The target is the DUF2019 domain-containing protein from Heyndrickxia, and the binder is a nanobody.

Target sequence: MDIQKYINEYIDSCILHGCATEEGNDKLINKSYKKIITNYNNLKRLDDIGLKALVKLLDHSNLSVQLWSASHLLSFNENLSKNKLEKLLLETGIVSLNAEITLEEWGNNQLRF

Starting nanobody, numbered sequentially along the chain: QVQLQESGGGLVQAGGSLRLSCAASGNTSSLRLMGWYRQAPGKEREFVAAILRSGRTAYADSVKGRFTISRDNAKNTVYLQMNSLKPEDTAVYYCASIMFIYWGQGTQVTVSS

Predicted starting complex, target first:
Amino acid sequence: MDIQKYINEYIDSCILHGCATEEGNDKLINKSYKKIITNYNNLKRLDDIGLKALVKLLDHSNLSVQLWSASHLLSFNENLSKNKLEKLLLETGIVSLNAEITLEEWGNNQLRF
Amino acid sequence: QVQLQESGGGLVQAGGSLRLSCAASGNTSSLRLMGWYRQAPGKEREFVAAILRSGRTAYADSVKGRFTISRDNAKNTVYLQMNSLKPEDTAVYYCASIMFIYWGQGTQVTVSS
Repeated sequence: MDIQKYINEYIDSCILHGCATEEGNDKLINKSYKKIITNYNNLKRLDDIGLKALVKLLDHSNLSVQLWSASHLLSFNENLSKNKLEKLLLETGIVSLNAEITLEEWGNNQLRF
Repeated sequence: QVQLQESGGGLVQAGGSLRLSCAASGNTSSLRLMGWYRQAPGKEREFVAAILRSGRTAYADSVKGRFTISRDNAKNTVYLQMNSLKPEDTAVYYCASIMFIYWGQGTQVTVSS
């Protein structure tokens, strides 16, 4: 199975989700969300190889990719993930609010994907 | 489920002010992130402002310094104070729960020159 296909679809879907959220396009938000989760689960099943791929995405130039990868990595590398999410709090726009919600839900043991 | 009810739109001269209201009912968790979007004739819907239950806000660059979003958590109501209105602010304004795709019917704001 091609891990690079999962990585590429994850990235593309995160970018699309960020754009859809900025436009308030509810159909596209839901569609991209489902693709993000599908590809996250495929990467997670590859254990260390998939998780290392997600760690590299923390440094992606797109803020939505950073947000999603950091959120998904919380249960696997809490310190690294929290560090990235806290940096996202300094950004402007919806991504900073979503980072705050993610950290709050994680702290309350309510974060689910 | 969440029901959103908007009010406060109307006709105003450039430089004037309007205050939009959005009353929400339903699941408390769906009210964590509330916001306003707008759609001008012939344009795609765009983000205006959002506010978390904690009071933290984000704004589109085009409205920073002129618009203020606020909320009354006891009433589950979100407000958009629009000052220094310009003709380019003319649009239908939609209240939304950004994390959950619930939308109001929209309220028309027309700014005459």

The structures and binding effects below were all computed, none was measured, and however plausible they look they remain predictions.

Binding of this nanobody to the target, given Ala50Trp, was predicted to drop, so the incumbent stayed. Ala50 is in CDR2, where it only grazed the target's Leu97. The model settled on no reliable placement for Trp50, so there are no new contacts to compare. Trp is far larger than Ala, and crowding is a reasonable inference, but no more than that.

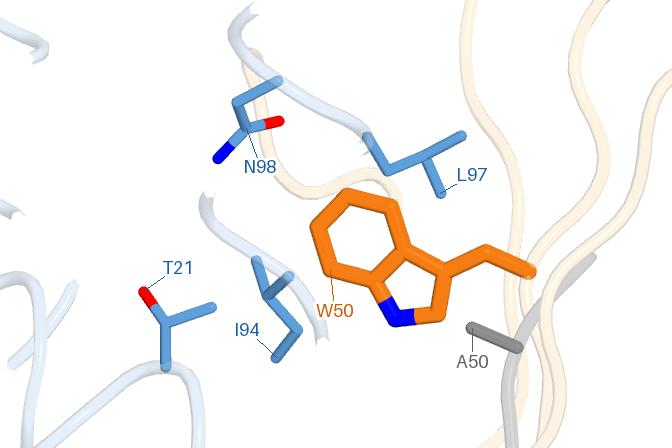
Close-up of Ala50Trp, with the old side chain in gray, the new one in orange and the target's Thr21, Ile94, Leu97 and Asn98 in blue. Here and below, any dashes link polar atoms that lie close in one sampled model; the text follows the consensus of the predictions, so the two can differ.

The next variant carried Leu52Lys, and its predicted outcome was a loss of affinity; the incumbent was kept. The binder's Leu52, also in CDR2, lay against the target's Leu97, Glu100 and Ile101. A Lys could in principle pair with Glu100, but the model gave no dependable pose showing that it did. The contacts therefore leave the loss unexplained.

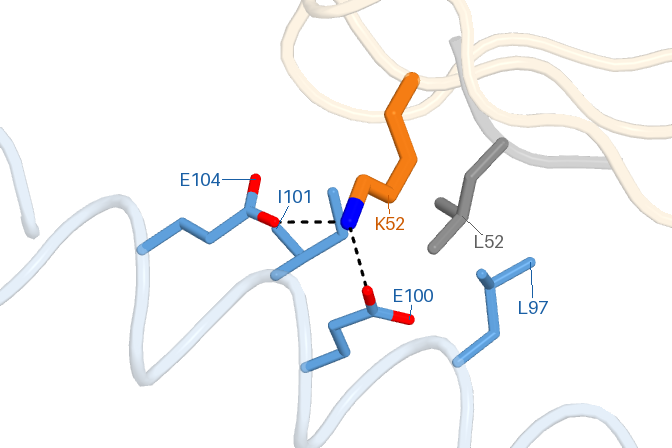
Close-up of Leu52Lys with the target's Leu97, Glu100, Ile101 and Glu104.

Arg32Ile, nanobody against the target, was predicted to be no real change from the incumbent, which was retained. Arg32, in CDR1, had rested on the target's Glu105 and formed a salt bridge with it. Ile cannot make that bridge, yet little was lost on paper. With no trustworthy pose for Ile32, the contacts don't show what compensated.

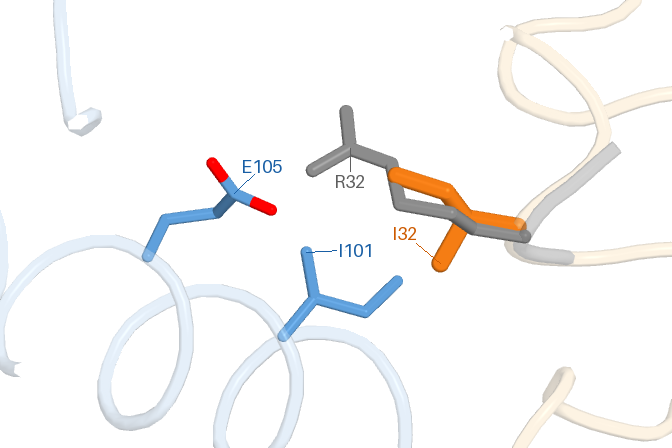
Close-up of Arg32Ile with the target's Ile101 and Glu105.

With Met99Arg, binding to the target was predicted to rise, and this variant became the new incumbent. Met99, in CDR3, had touched only the target's Ile101. Arg99 kept that contact and added a hydrogen bond to Thr102 and a salt bridge with Glu105. The likely reason is charge: a positive side chain suits this acidic patch, while its long carbon chain can still lie against Ile101.

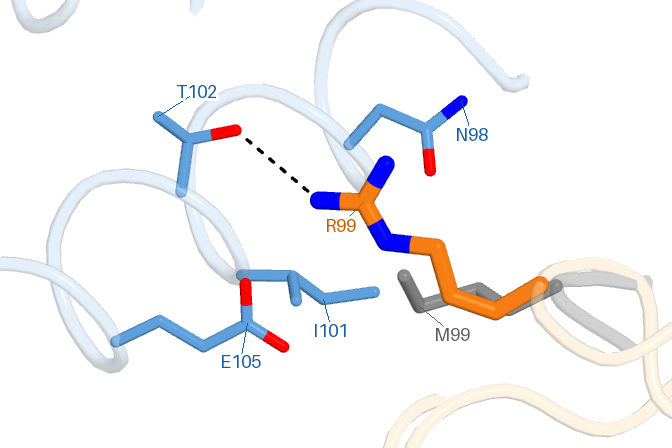
Close-up of Met99Arg with the target's Asn98, Ile101, Thr102 and Glu105.

Position 52 came up again as Leu52Tyr, with a predicted loss of affinity, so the Arg99 variant remained the incumbent. Leu52 still had its contacts with the target's Leu97, Glu100 and Ile101. Tyr52, like Lys52 before it, got no reliable pose. Its larger ring may fit poorly here, but the model doesn't show that directly.

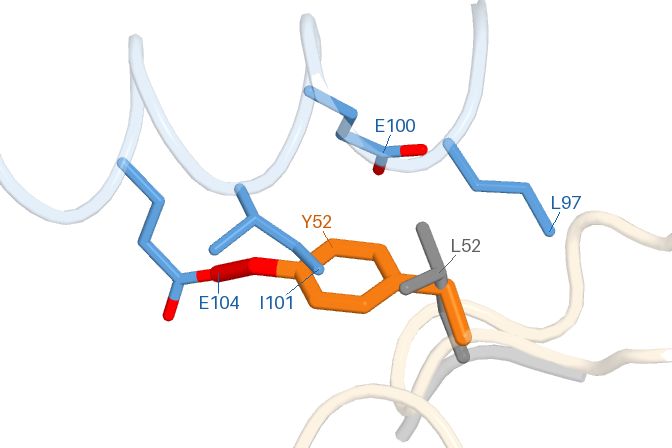
Close-up of Leu52Tyr with the target's Leu97, Glu100, Ile101 and Glu104.

Arg32Tyr was predicted to be a regression from the incumbent, and was dropped. In the incumbent, Arg32 made a salt bridge with the target's Glu104 and a hydrogen bond to Gln110. Tyr32 kept the Gln110 bond and gained contact with Ile101, Glu104 and Glu105, but gave up the salt bridge. One plausible reading is that the added surface contact didn't repay the lost charge pairing.

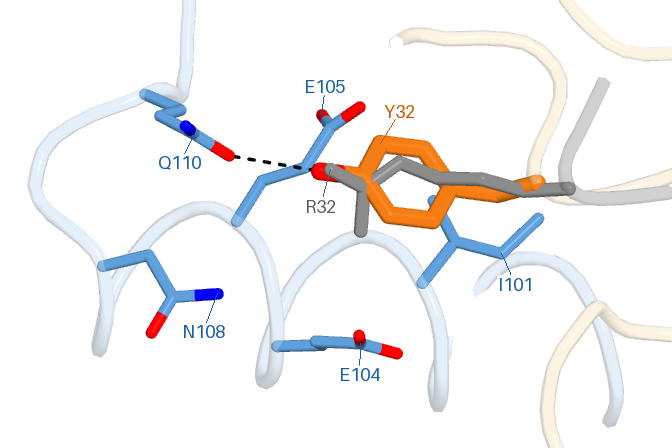
Close-up of Arg32Tyr with the target's Ile101, Glu104, Glu105, Asn108 and Gln110.

Given Leu52Thr, binding was predicted to rise by a large margin, and this variant took over as the incumbent. Thr52 still touched the target's Leu97, Glu100 and Ile101, and it added a hydrogen bond to Glu100. Elsewhere, the binder's Arg99 picked up a hydrogen bond to the backbone of Asn98 and Trp103 one to Asp26, while Leu33 lost its contact with Ile101 and Arg45 its bond to the backbone of Gly24. A small side chain that is partly polar seems to suit this spot, though the shifts nearby may have contributed.

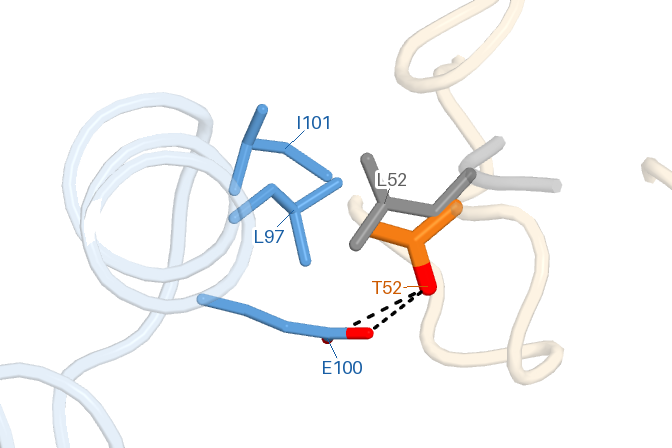
Close-up of Leu52Thr with the target's Leu97, Glu100 and Ile101.

Next came Arg99Met, which put the original residue back beside Thr52. The predicted outcome was a large loss of affinity, so Arg99 stayed. Met99 kept only the contact with the target's Ile101. Gone were the salt bridge with Glu105 and the hydrogen bonds to Thr102, to the Asn98 side chain and to the Asn98 backbone. The binder's Arg32 also lost its salt bridge with Glu104. This supports the earlier inference that Arg99 earns its place through charge and polarity.

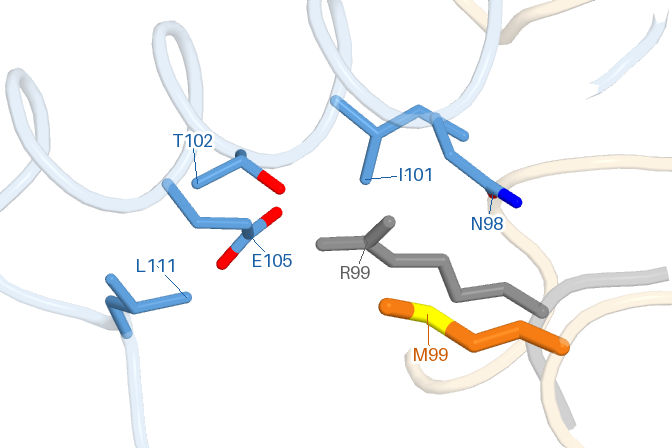
Close-up of Arg99Met with the target's Asn98, Ile101, Thr102, Glu105 and Leu111.

Ser29Tyr, nanobody against the target, was predicted to be about level with the incumbent, which was kept. Ser29, in CDR1, had no steady contact with the target. Tyr29 reached Glu105 and Gln110, with a hydrogen bond to the backbone of Gln110, but the binder's Arg32 lost its salt bridge with Glu105. The gain and the loss may have roughly cancelled.

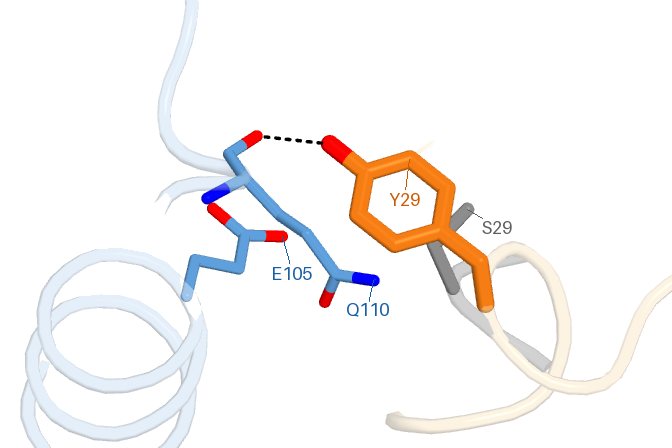
Close-up of Ser29Tyr with the target's Glu105 and Gln110.

Given Ile101Met, predicted binding stayed level, and the incumbent stood. The binder's Ile101, in CDR3 (not to be confused with the target's Ile101), sat against the target's Asp26 and Ile29. Met101 held on to Ile29 only, and the binder's Arg99 lost its bond to the Asn98 backbone. Swapping one greasy side chain for another brought no new kind of interaction, which fits a flat result.

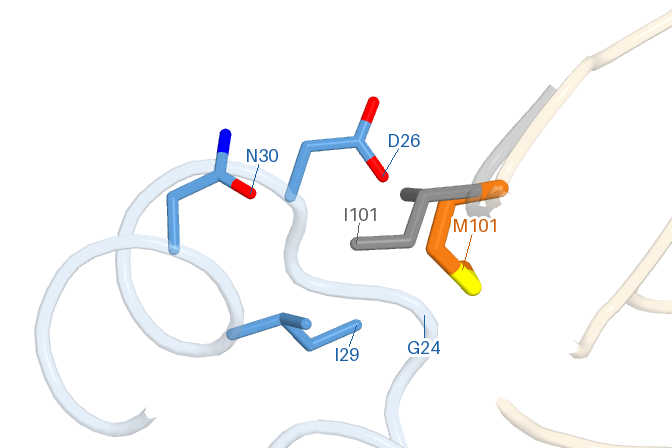
Close-up of Ile101Met with the target's Gly24, Asp26, Ile29 and Asn30.

Thr52Ile was a useful test of the hydroxyl, and its predicted outcome was a loss of affinity; Thr52 stayed. Ile52 touched the same three target residues, Leu97, Glu100 and Ile101, but had no hydrogen bond to Glu100. The binder's Arg99 also lost its bonds to Thr102 and to the Asn98 backbone. The polar group on Thr52 probably matters, although those knock-on losses blur the comparison.

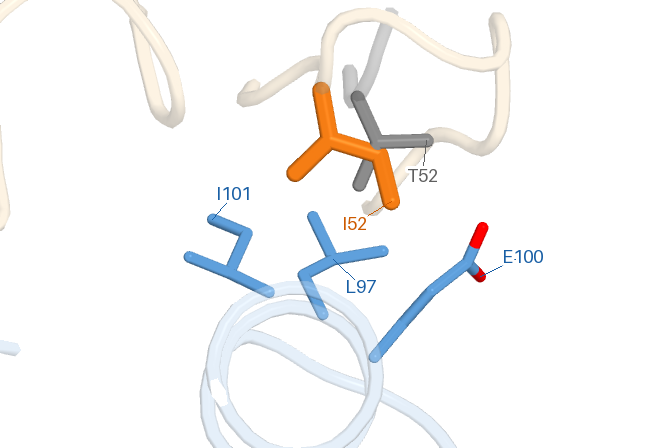
Close-up of Thr52Ile with the target's Leu97, Glu100 and Ile101.

Ala58Asn was predicted to be a regression from the incumbent, which held. Ala58, in CDR2, nestled against the target's Gly93 and Leu97. Asn58 kept both contacts and even added a hydrogen bond to the backbone of Gly93, so the contacts don't explain the drop. A larger polar group may be costly in this spot, but that is a guess.

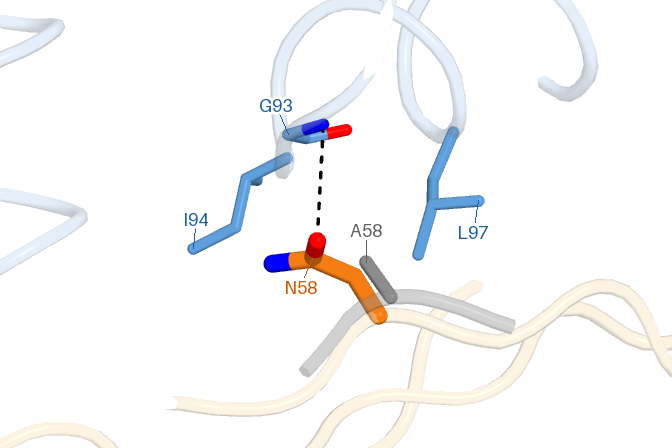
Close-up of Ala58Asn with the target's Gly93, Ile94 and Leu97.

With Arg32Trp, binding was predicted to drop sharply, and the incumbent remained. Arg32 was by now bridging the target's Glu104 and Glu105, bonding to Gln110 and touching Ile101. Trp32 kept the contacts with Ile101 and Glu104 but made no salt bridge and no hydrogen bond to Gln110. As with Tyr32, a bulky aromatic ring appears to be a poor stand-in here.

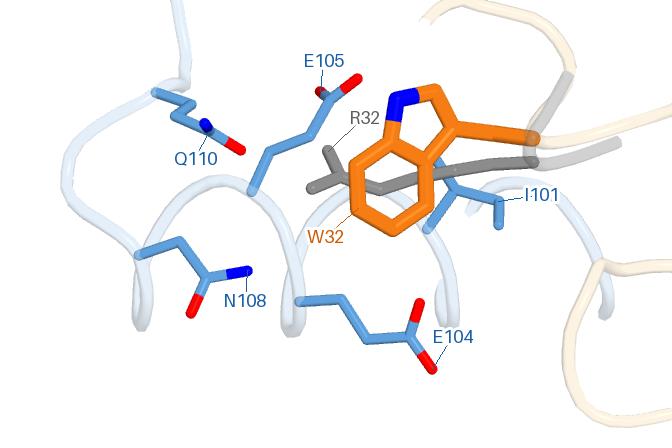
Close-up of Arg32Trp with the target's Ile101, Glu104, Glu105, Asn108 and Gln110.

Arg56Asp reversed a charge in CDR2, and the predicted outcome was a loss of affinity, so Arg56 was kept. It had made a salt bridge with the target's Glu100, hydrogen bonds to Ser96 and to the backbones of Leu89 and Ser96, and contact with Leu97. Asp56 had only Glu100 nearby, with the same negative charge. Repulsion in place of attraction is the simplest explanation.

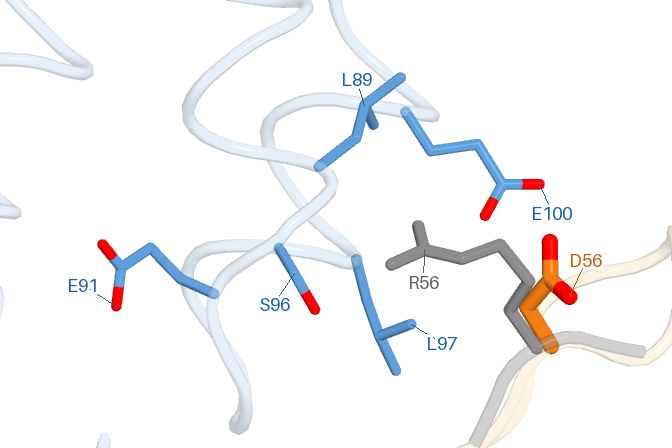
Close-up of Arg56Asp with the target's Leu89, Glu91, Ser96, Leu97 and Glu100.

Arg32Asp, nanobody against the target, was predicted to be no real change from the incumbent, which stayed. This is surprising: Asp32 lost both salt bridges and the Gln110 bond, and put a negative charge near the target's Glu105. The binder's Leu33 did regain contact with the target's Ile101, but Arg56 and Arg99 each lost a backbone hydrogen bond. The contacts don't account for the level result, and it warns against treating the charge of Arg32 as indispensable.

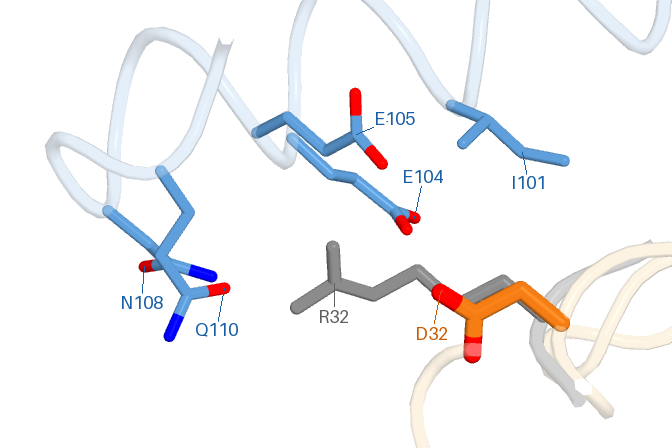
Close-up of Arg32Asp with the target's Ile101, Glu104, Glu105, Asn108 and Gln110.

Given Arg99Gln, binding was predicted to drop by a large margin, and the incumbent was retained. Gln99 kept a hydrogen bond to the target's Glu105, but lost the salt bridge, the bonds to Asn98 and Thr102, and the contact with Ile101. Polarity alone seems not to be enough here; the shorter, uncharged side chain replaced little of what Arg99 did.

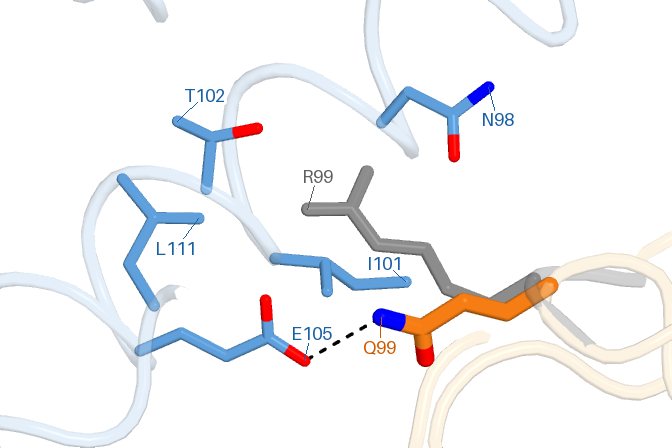
Close-up of Arg99Gln with the target's Asn98, Ile101, Thr102, Glu105 and Leu111.

For Arg56Tyr, the predicted outcome was a large loss of affinity, and Arg56 again stayed. Tyr56 touched only the target's Glu100, with none of the salt bridge or hydrogen bonds that Arg56 had formed. The binder's Thr52 also lost its bond to Glu100. An uncharged ring apparently couldn't replace that network in the model.

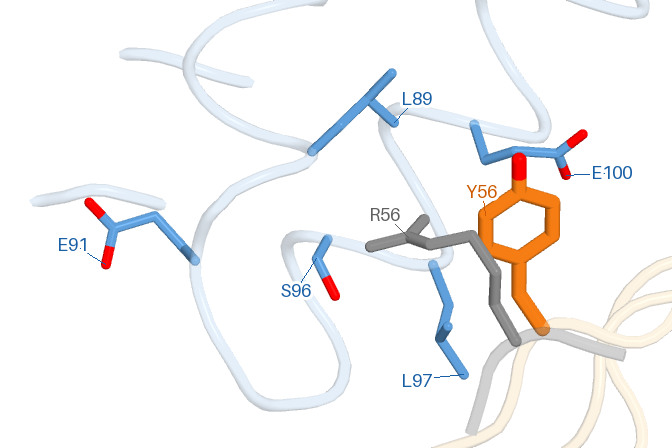
Close-up of Arg56Tyr with the target's Leu89, Glu91, Ser96, Leu97 and Glu100.

Ile101Asn was predicted to be an improvement on the incumbent, and replaced it. Asn101 kept the contacts with the target's Asp26 and Ile29 and added hydrogen bonds to Asn30 and to the backbone of Asp26. The binder's Arg45 gained a salt bridge with Asp26, while Trp103 lost its bond there and Arg32 its bridge to Glu105. A polar side chain probably suits this edge better than a greasy one.

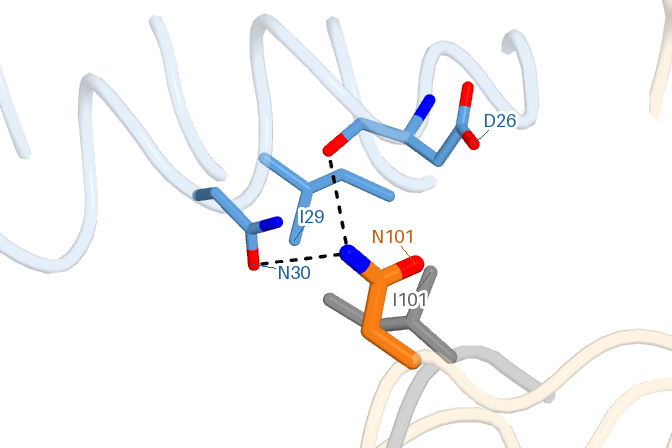
Close-up of Ile101Asn with the target's Asp26, Ile29 and Asn30.

With Asn101Gly, binding was predicted to drop sharply, and Asn101 stayed. Gly101 only just reached the target's Asp26, and both hydrogen bonds vanished. The binder's Arg45 lost its salt bridge with Asp26 too, although Arg32 regained one with Glu105. Having no side chain to offer is the likely main problem.

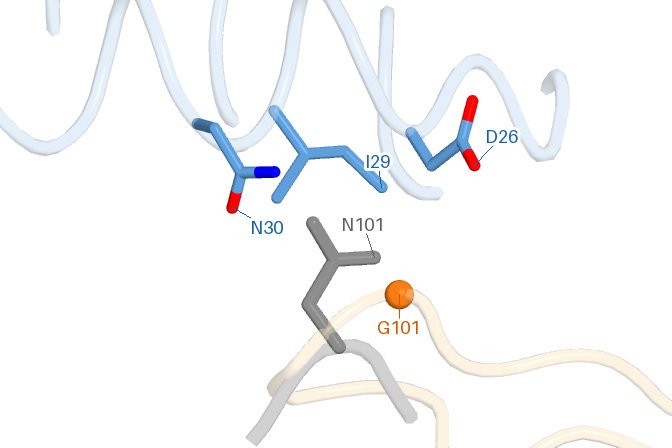
Close-up of Asn101Gly with the target's Asp26, Ile29 and Asn30.

That leaves the variant with Leu52Thr, Met99Arg and Ile101Asn as the best overall, predicted to bind far better than the start.

Final nanobody: QVQLQESGGGLVQAGGSLRLSCAASGNTSSLRLMGWYRQAPGKEREFVAAITRSGRTAYADSVKGRFTISRDNAKNTVYLQMNSLKPEDTAVYYCASIRFNYWGQGTQVTVSS

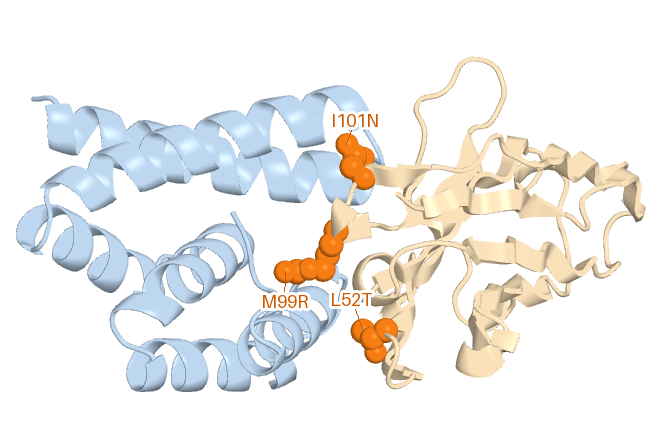
The whole final complex, with the target in pale blue, the binder in pale orange and the side chains that differ from the start as orange spheres.

What the predictions favor against this target is a binder that answers its acidic, polar helices in kind. Position 99 wants Arg: Met and Gln were both much worse, so charge and reach seem to be needed together. Position 56 also wants Arg, to pair with the target's Glu100 and bond around Ser96; avoid Asp and Tyr. Position 52 favors compact, polar Thr over Leu, Ile, Lys or Tyr, though part of its benefit may come through its neighbors. Position 101 favors Asn, which can bond to Asn30 and the Asp26 backbone; Ile and Met were weaker in the model, and Gly gave up nearly everything. Keep Ala at 50 and 58, where the one larger residue tried at each was predicted to hurt. Position 32 is less clear-cut: avoid Tyr and Trp, but Ile and Asp came out level, so Arg is a sensible default and not a proven need. Position 29 gave no reason to change.